Side-chain replacements in a minibinder for a MarR family regulator

The target is a DNA-binding MarR family transcriptional regulator from Actinomycetes.

Target sequence: MTDATPLAAEVVELVPALAVRLRLSALFEAAGSGLTPSQLLCALLVDQAEGRKMTTGSLAKELAMSGPSTTALVDRLVKVGLLARARGEDRRVVWVSLTERGAGAMERLRQGLRDRVVHVLEAMDAPARRALVEALAQVAAFADQVALPHPSPA

Starting binder sequence: SLNVAAAWYLLFLYYAQNPDRVDEAEEMLRALRNYTRNVDSPSARALGRFLIEQAEPALRELRRRAAQ

The two are predicted to dock like this:
Amino acid sequence: MTDATPLAAEVVELVPALAVRLRLSALFEAAGSGLTPSQLLCALLVDQAEGRKMTTGSLAKELAMSGPSTTALVDRLVKVGLLARARGEDRRVVWVSLTERGAGAMERLRQGLRDRVVHVLEAMDAPARRALVEALAQVAAFADQVALPHPSPA
Amino acid sequence: SLNVAAAWYLLFLYYAQNPDRVDEAEEMLRALRNYTRNVDSPSARALGRFLIEQAEPALRELRRRAAQ
């Protein structure tokens, strides 16, 4: 096997940046629907959480925001019908989850991202498109099978 | 899972493409700085600092273009 170190360096810089830029396009399209970027990130974190719910404490931690700031952010999302609150067995703990409307909004964002990826692929010639799709499919399958570290690995 | 530092940075880059959106770009960089200051993960903090260092020259260039 040849030394993959130079290619790995290129991939480490390129693939995360591309993945986030494509996701950024979907985030921006949703911003036209009345959500601020902070509100959108909050909803996305809840959507990706195990069971599609998080405590407000966990949410504050993931966003590195104060409790009051997180509460204000969640209040707005509850008011527009994208999140719902519930208290669990420990009444000091407040859970937030996506409503049906919220889950639909997150699915529309994912569909918008898929549509943008399709649009980019259609701009490529057929051999390049096939090669890219096959490579990305392998990366996605690998990512689905392992937990990925944060973008700053040691 | 969603990388919050990277999300703020990419929102910054998105707005920074347009000199008419400099205020929005600055708001995203402020959010990245605040996240980086407050996150308790050393690796997330290191990434945030790195991304801030990358964003600063882009913001200076954006401000220069916006002043024209």

All structures and binding effects here come from computation, not measurement.

Round 1. Note on p.Trp8Val, in the binder's first helix: predicted binding goes down. In the starting design, Trp8 lies against Pro37, Ser38 and Leu41 of the target. The valine variant cannot be placed reliably on the target, so its contacts are unknown. A reasonable inference is that a short, branched side chain cannot cover the surface that the broad indole ring spans. The starting sequence remains the working design.

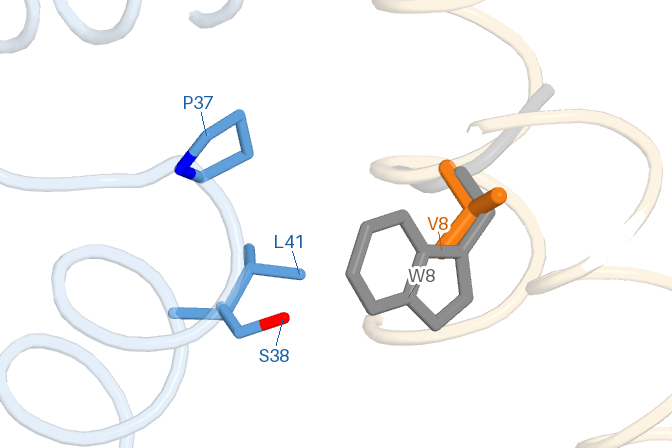
The p.Trp8Val variant laid onto the earlier design's pose, with the old side chain in gray, the new one in orange, and target Pro37, Ser38 and Leu41 in blue. Here and below, any dashes link polar atoms that lie close in one sampled model; the discussion ignores those that don't recur across predictions.

Round 2. For the binder in complex with the target, p.Ala6Gln in the first helix is predicted to be an affinity-enhancing change. Ala6 only grazes target Val20, and Gln6 has no lasting contact with the target. The binder settles into a different position, in which its Tyr14 loses contact with target Leu24 and its Asn38 with target Ala64. These contacts do not explain the gain. Gln6 is carried forward in the working design.

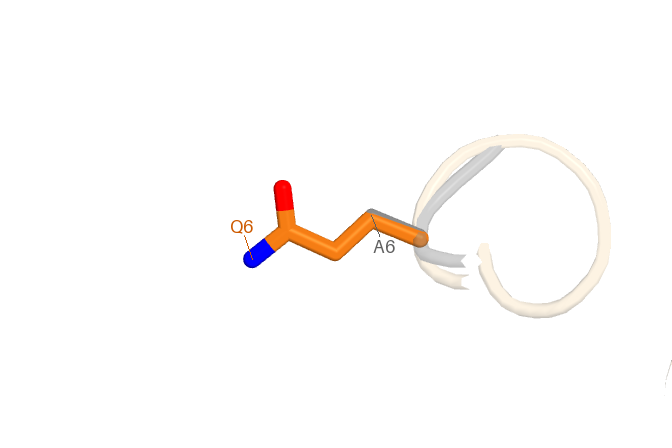
The p.Ala6Gln replacement, with the old binder laid onto the new pose and no target residue near enough to draw.

Round 3. If p.Met28Tyr is introduced into the binder's second helix, binding to the target is expected to weaken. Both methionine and tyrosine rest on target Pro37, but the binder moves when tyrosine is present. Perhaps the flexible methionine adapts to this spot in a way that a rigid aromatic ring cannot. The working design keeps Met28.

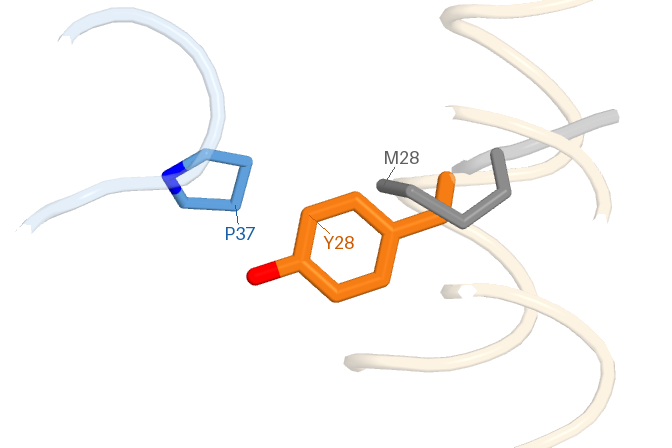
The p.Met28Tyr replacement beside target Pro37.

Round 4. Note on p.Trp8Tyr, in the first helix: computed binding goes down sharply. Where tryptophan reaches target Pro37, Ser38 and Leu41, tyrosine retains only Leu41. The pose changes and binder Tyr15 comes to rest on Pro37, without making up the loss. Taken with the valine result, this suggests that neither hydrophobicity nor an aromatic ring is enough at position 8, and that the size and shape of the indole matter. Trp8 stays.

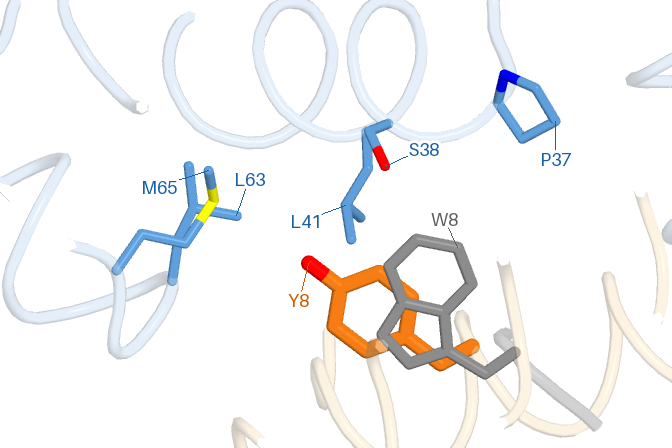
The p.Trp8Tyr replacement with target Pro37, Ser38, Leu41, Leu63 and Met65.

Round 5. In the modelled complex, p.Leu10Asp in the binder's first helix is an affinity-enhancing change. Leu10 of the working design makes nonpolar contact with target Ala19 and Leu24. With aspartate the binder repositions, and Asp10 sits against target Val20 while forming a salt bridge with target Arg23. Pairing the carboxylate with a positively charged side chain probably offers more than the leucine packing does, although the change of pose may also contribute. Asp10 joins Gln6 in the working design.

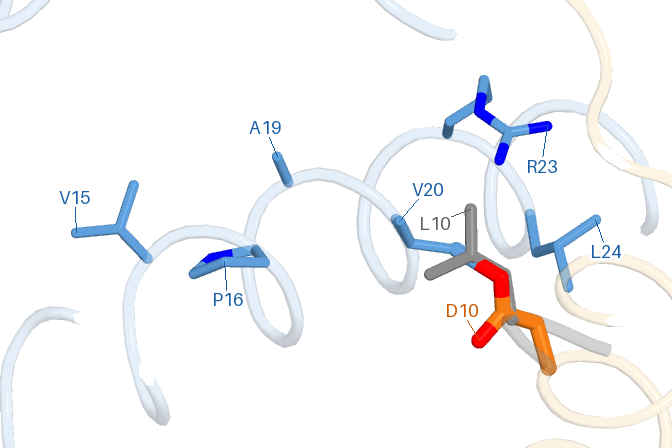
The p.Leu10Asp replacement among target residues including Ala19, Val20, Arg23 and Leu24.

Round 6. If p.Leu11Glu is introduced into the first helix, binding to the target is predicted to weaken greatly. Leu11, which lies on target Leu24 in the starting design, by now just brushes target Pro37. The glutamate variant yields no trustworthy bound arrangement. The nearby target surface is largely nonpolar, so the likely problem is the cost of taking a charged group out of water without giving it a partner. The replacement is dropped.

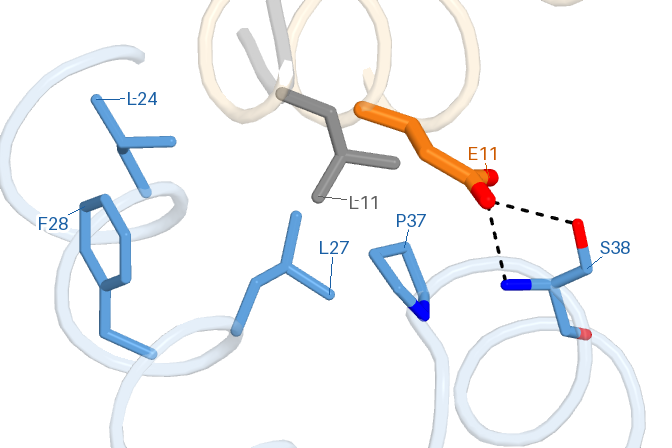
The p.Leu11Glu replacement with target Leu24, Leu27, Phe28, Pro37 and Ser38.

Round 7. Note on p.Ala7Met, in the first helix: modelled binding goes down. Alanine touches target Leu41, and methionine touches the same residue without finding another partner. A methyl group lets two helices approach closely, and the longer side chain may be harder to accommodate here, though the contacts alone do not show this. The working design retains Ala7.

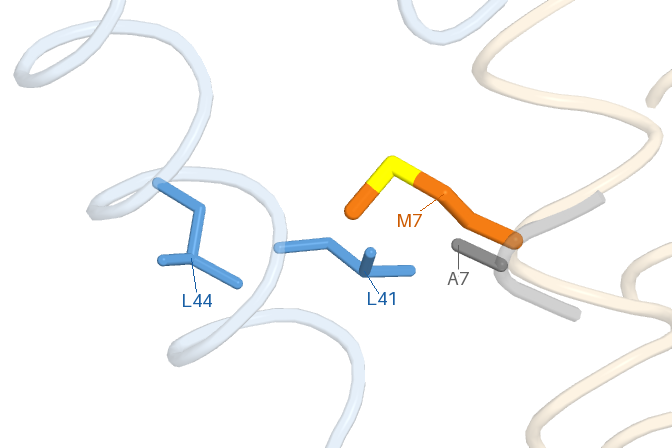
The p.Ala7Met replacement near target Leu41 and Leu44.

Round 8. For the binder in complex with the target, p.Asp10Pro in the first helix is computed to be a strongly affinity-reducing change. Aspartate provides the contact with target Val20 and the salt bridge to target Arg23, whereas with proline the binder's placement is uncertain. Proline has no charge to offer the arginine, and it lacks the backbone amide hydrogen used in helical hydrogen bonding. Both the lost charge pair and a distorted helix could contribute, and this round cannot separate them. Asp10 is kept.

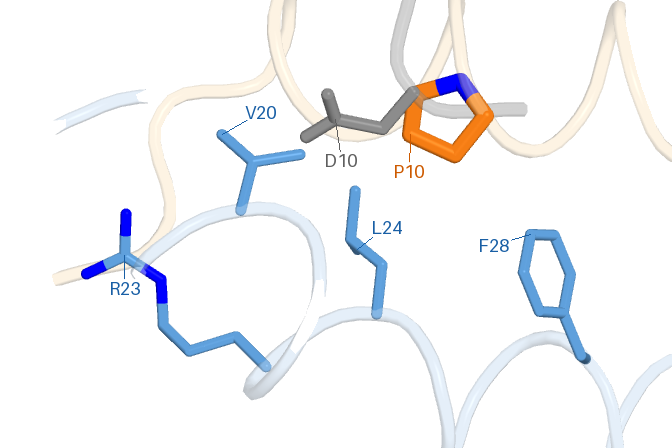
The p.Asp10Pro replacement with target Val20, Arg23, Leu24 and Phe28.

Round 9. If p.Tyr35Phe is introduced into the second helix, binding to the target is expected to stay about the same. Either ring lies against target Leu63 and Ala64. The two side chains differ only by a hydroxyl group, so the ring appears to supply the useful contact. With no clear gain, the working design keeps Tyr35.

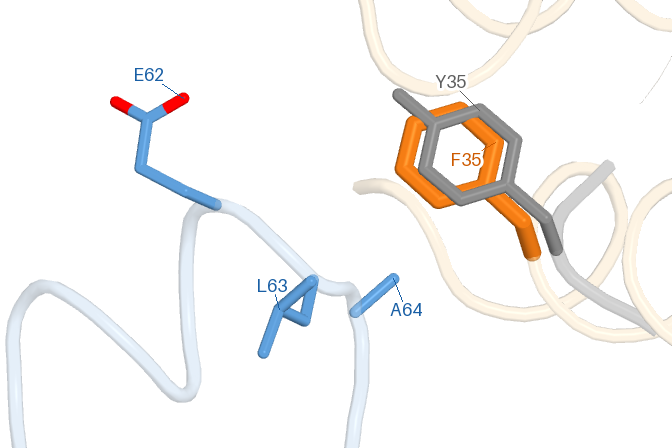
The p.Tyr35Phe replacement beside target Glu62, Leu63 and Ala64.

Round 10. Note on p.Leu11Phe, in the first helix: predicted binding goes up. Leucine makes only glancing contact with target Pro37, while phenylalanine nestles against target Leu27, Pro37 and Leu40. The larger ring seems to fill a nonpolar space that leucine leaves partly open, a reading that also fits the poor result with glutamate. Notice that neighboring binder positions can prefer very different chemistry, with a charge at 10 and a hydrophobic ring at 11. The working design now carries Gln6, Asp10 and Phe11.

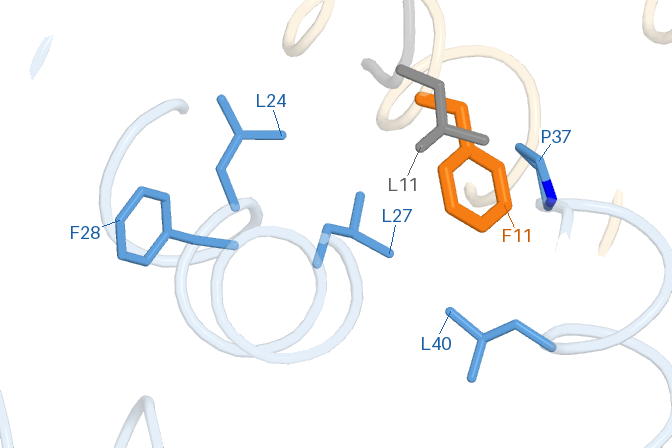
The p.Leu11Phe replacement among target Leu24, Leu27, Phe28, Pro37 and Leu40.

Round 11. In the modelled complex, p.Gln54Thr in the binder's third helix is an affinity-neutral change. Neither glutamine nor the shorter threonine holds a persistent contact with the target. Elsewhere, binder Asp10 gains a contact with target Leu24, but this brings no clear benefit. The working design is unchanged.

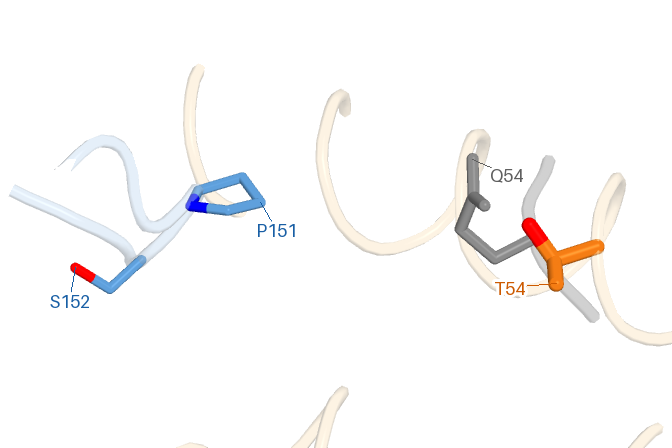
The p.Gln54Thr replacement with target Pro151 and Ser152.

Round 12. If p.Gln54Glu is introduced at the same position, computed binding to the target stays about the same. The replacement adds a negative charge while nearly preserving the side chain's shape. Like glutamine, glutamate finds no regular partner on the target, which probably explains why the charge matters so little. Gln54 remains.

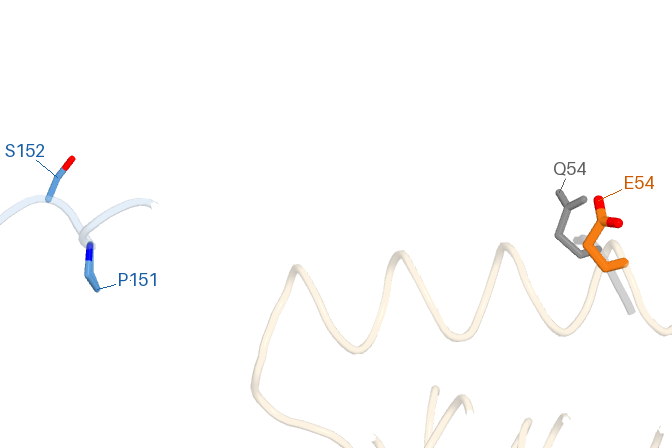
The p.Gln54Glu replacement with target Pro151 and Ser152.

Round 13. Note on p.Leu13Gln, in the first helix: predicted binding stays essentially put. Leucine leans on target Val20, whereas glutamine forms a hydrogen bond with target Arg21. Binder Asp10 also picks up target Leu24, while binder Val4 loses target Leu45. The gains and losses may roughly cancel, a reminder that a new hydrogen bond must be weighed against the packing it replaces. Leu13 stays in the working design.

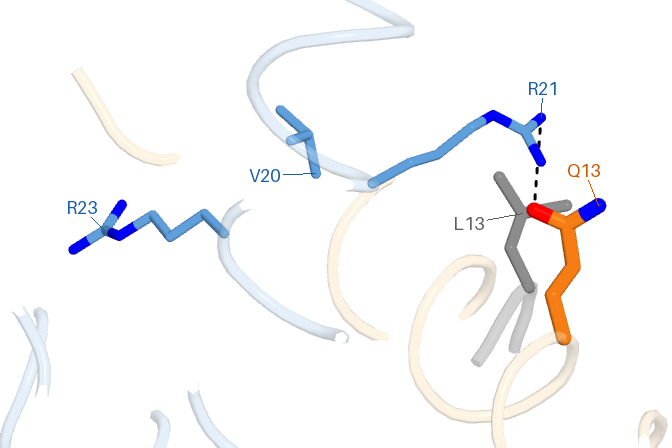
The p.Leu13Gln replacement near target Val20, Arg21 and Arg23.

Round 14. For the binder in complex with the target, p.Tyr15Phe in the first helix is predicted to be affinity-neutral. Tyrosine skims target Pro37, and phenylalanine sits more fully against it. Removing the hydroxyl may let the ring settle closer, but the difference is apparently too small to matter. Tyr15 is retained.

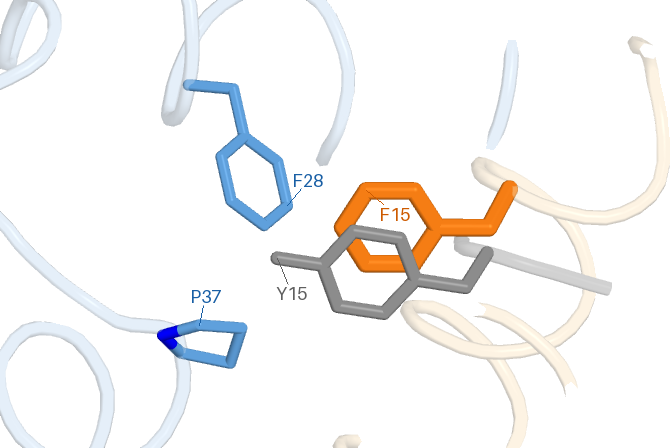
The p.Tyr15Phe replacement beside target Phe28 and Pro37.

Round 15. If p.Phe50Arg is introduced into the third helix, binding to the target is expected to change little. Exchanging an aromatic ring for a long, positively charged side chain is a large chemical step, yet neither residue engages the target consistently. The position probably lies outside the surface that holds the complex together. The working design keeps Phe50.

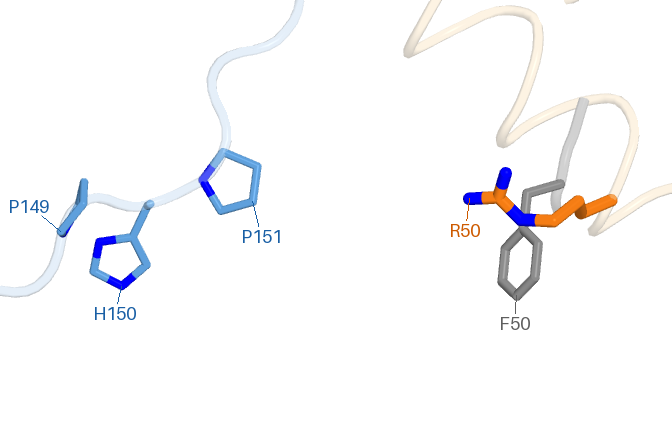
The p.Phe50Arg replacement with target Pro149, His150 and Pro151.

Round 16. Note on p.Gln54Arg, in the third helix: modelled binding stays about where it is. Despite its longer reach, arginine forms no stable contact with the target, and neither does glutamine. Neutral, negative and positive side chains all fare alike here, which suggests that the nearby C-terminal tail of the target asks little of this position. The replacement is not carried forward.

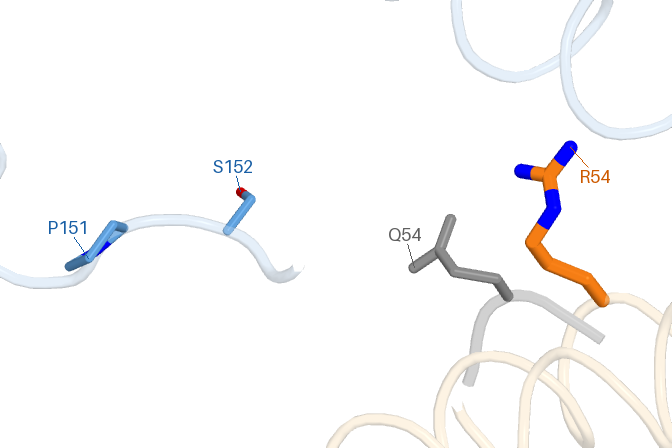
The p.Gln54Arg replacement with target Pro151 and Ser152.

The best design overall is the working design from round 10, which combines p.Ala6Gln, p.Leu10Asp and p.Leu11Phe. It is predicted to bind far better than the starting design, and its interface is modelled with confidence.

Final binder sequence: SLNVAQAWYDFFLYYAQNPDRVDEAEEMLRALRNYTRNVDSPSARALGRFLIEQAEPALRELRRRAAQ

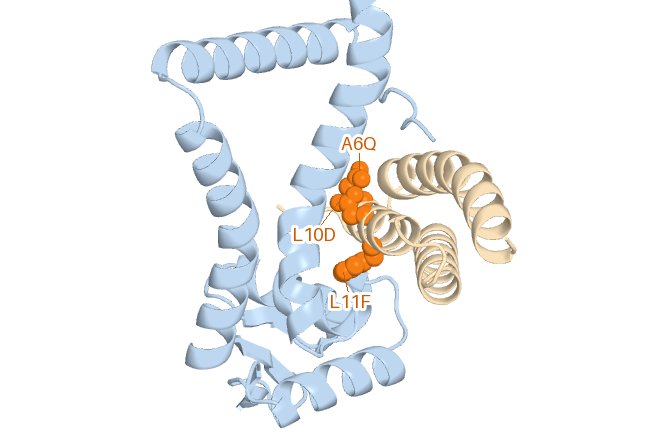
The whole final complex, with the target in pale blue, the binder in pale orange, and the side chains that differ from the start as orange spheres.

The predictions favor a binder whose first helix carries most of the interface. At position 8 they favor tryptophan, spread across target Pro37, Ser38 and Leu41. At position 11 they favor a large hydrophobic side chain, with phenylalanine reaching target Leu27, Pro37 and Leu40. Position 10 does best with aspartate paired to target Arg23, and position 7 with a small alanine against target Leu41. Glutamine is preferred to alanine at position 6, for no reason evident in the contacts.

In the second helix, the predictions favor flexible methionine at position 28 against target Pro37, and accept either tyrosine or phenylalanine at position 35 against target Leu63 and Ala64. The final model also places binder Leu2 against target Leu41, Leu44 and Leu45, with a backbone hydrogen bond to target Gln48, and binder Tyr14 against target Leu24, Phe28 and Ala31. Binder Val4 meets target Leu45, and binder Asn38 meets target Ala64. Positions 2, 4, 14 and 38 are never varied, so their preferences remain open. The replacements tried at 13, 15, 50 and 54 make little predicted difference.

What the predictions disfavor is a smaller side chain at position 8, added bulk such as methionine at 7 or tyrosine at 28, proline within the helix at 10, and a negative charge at 11, where the binder faces a largely nonpolar part of the target.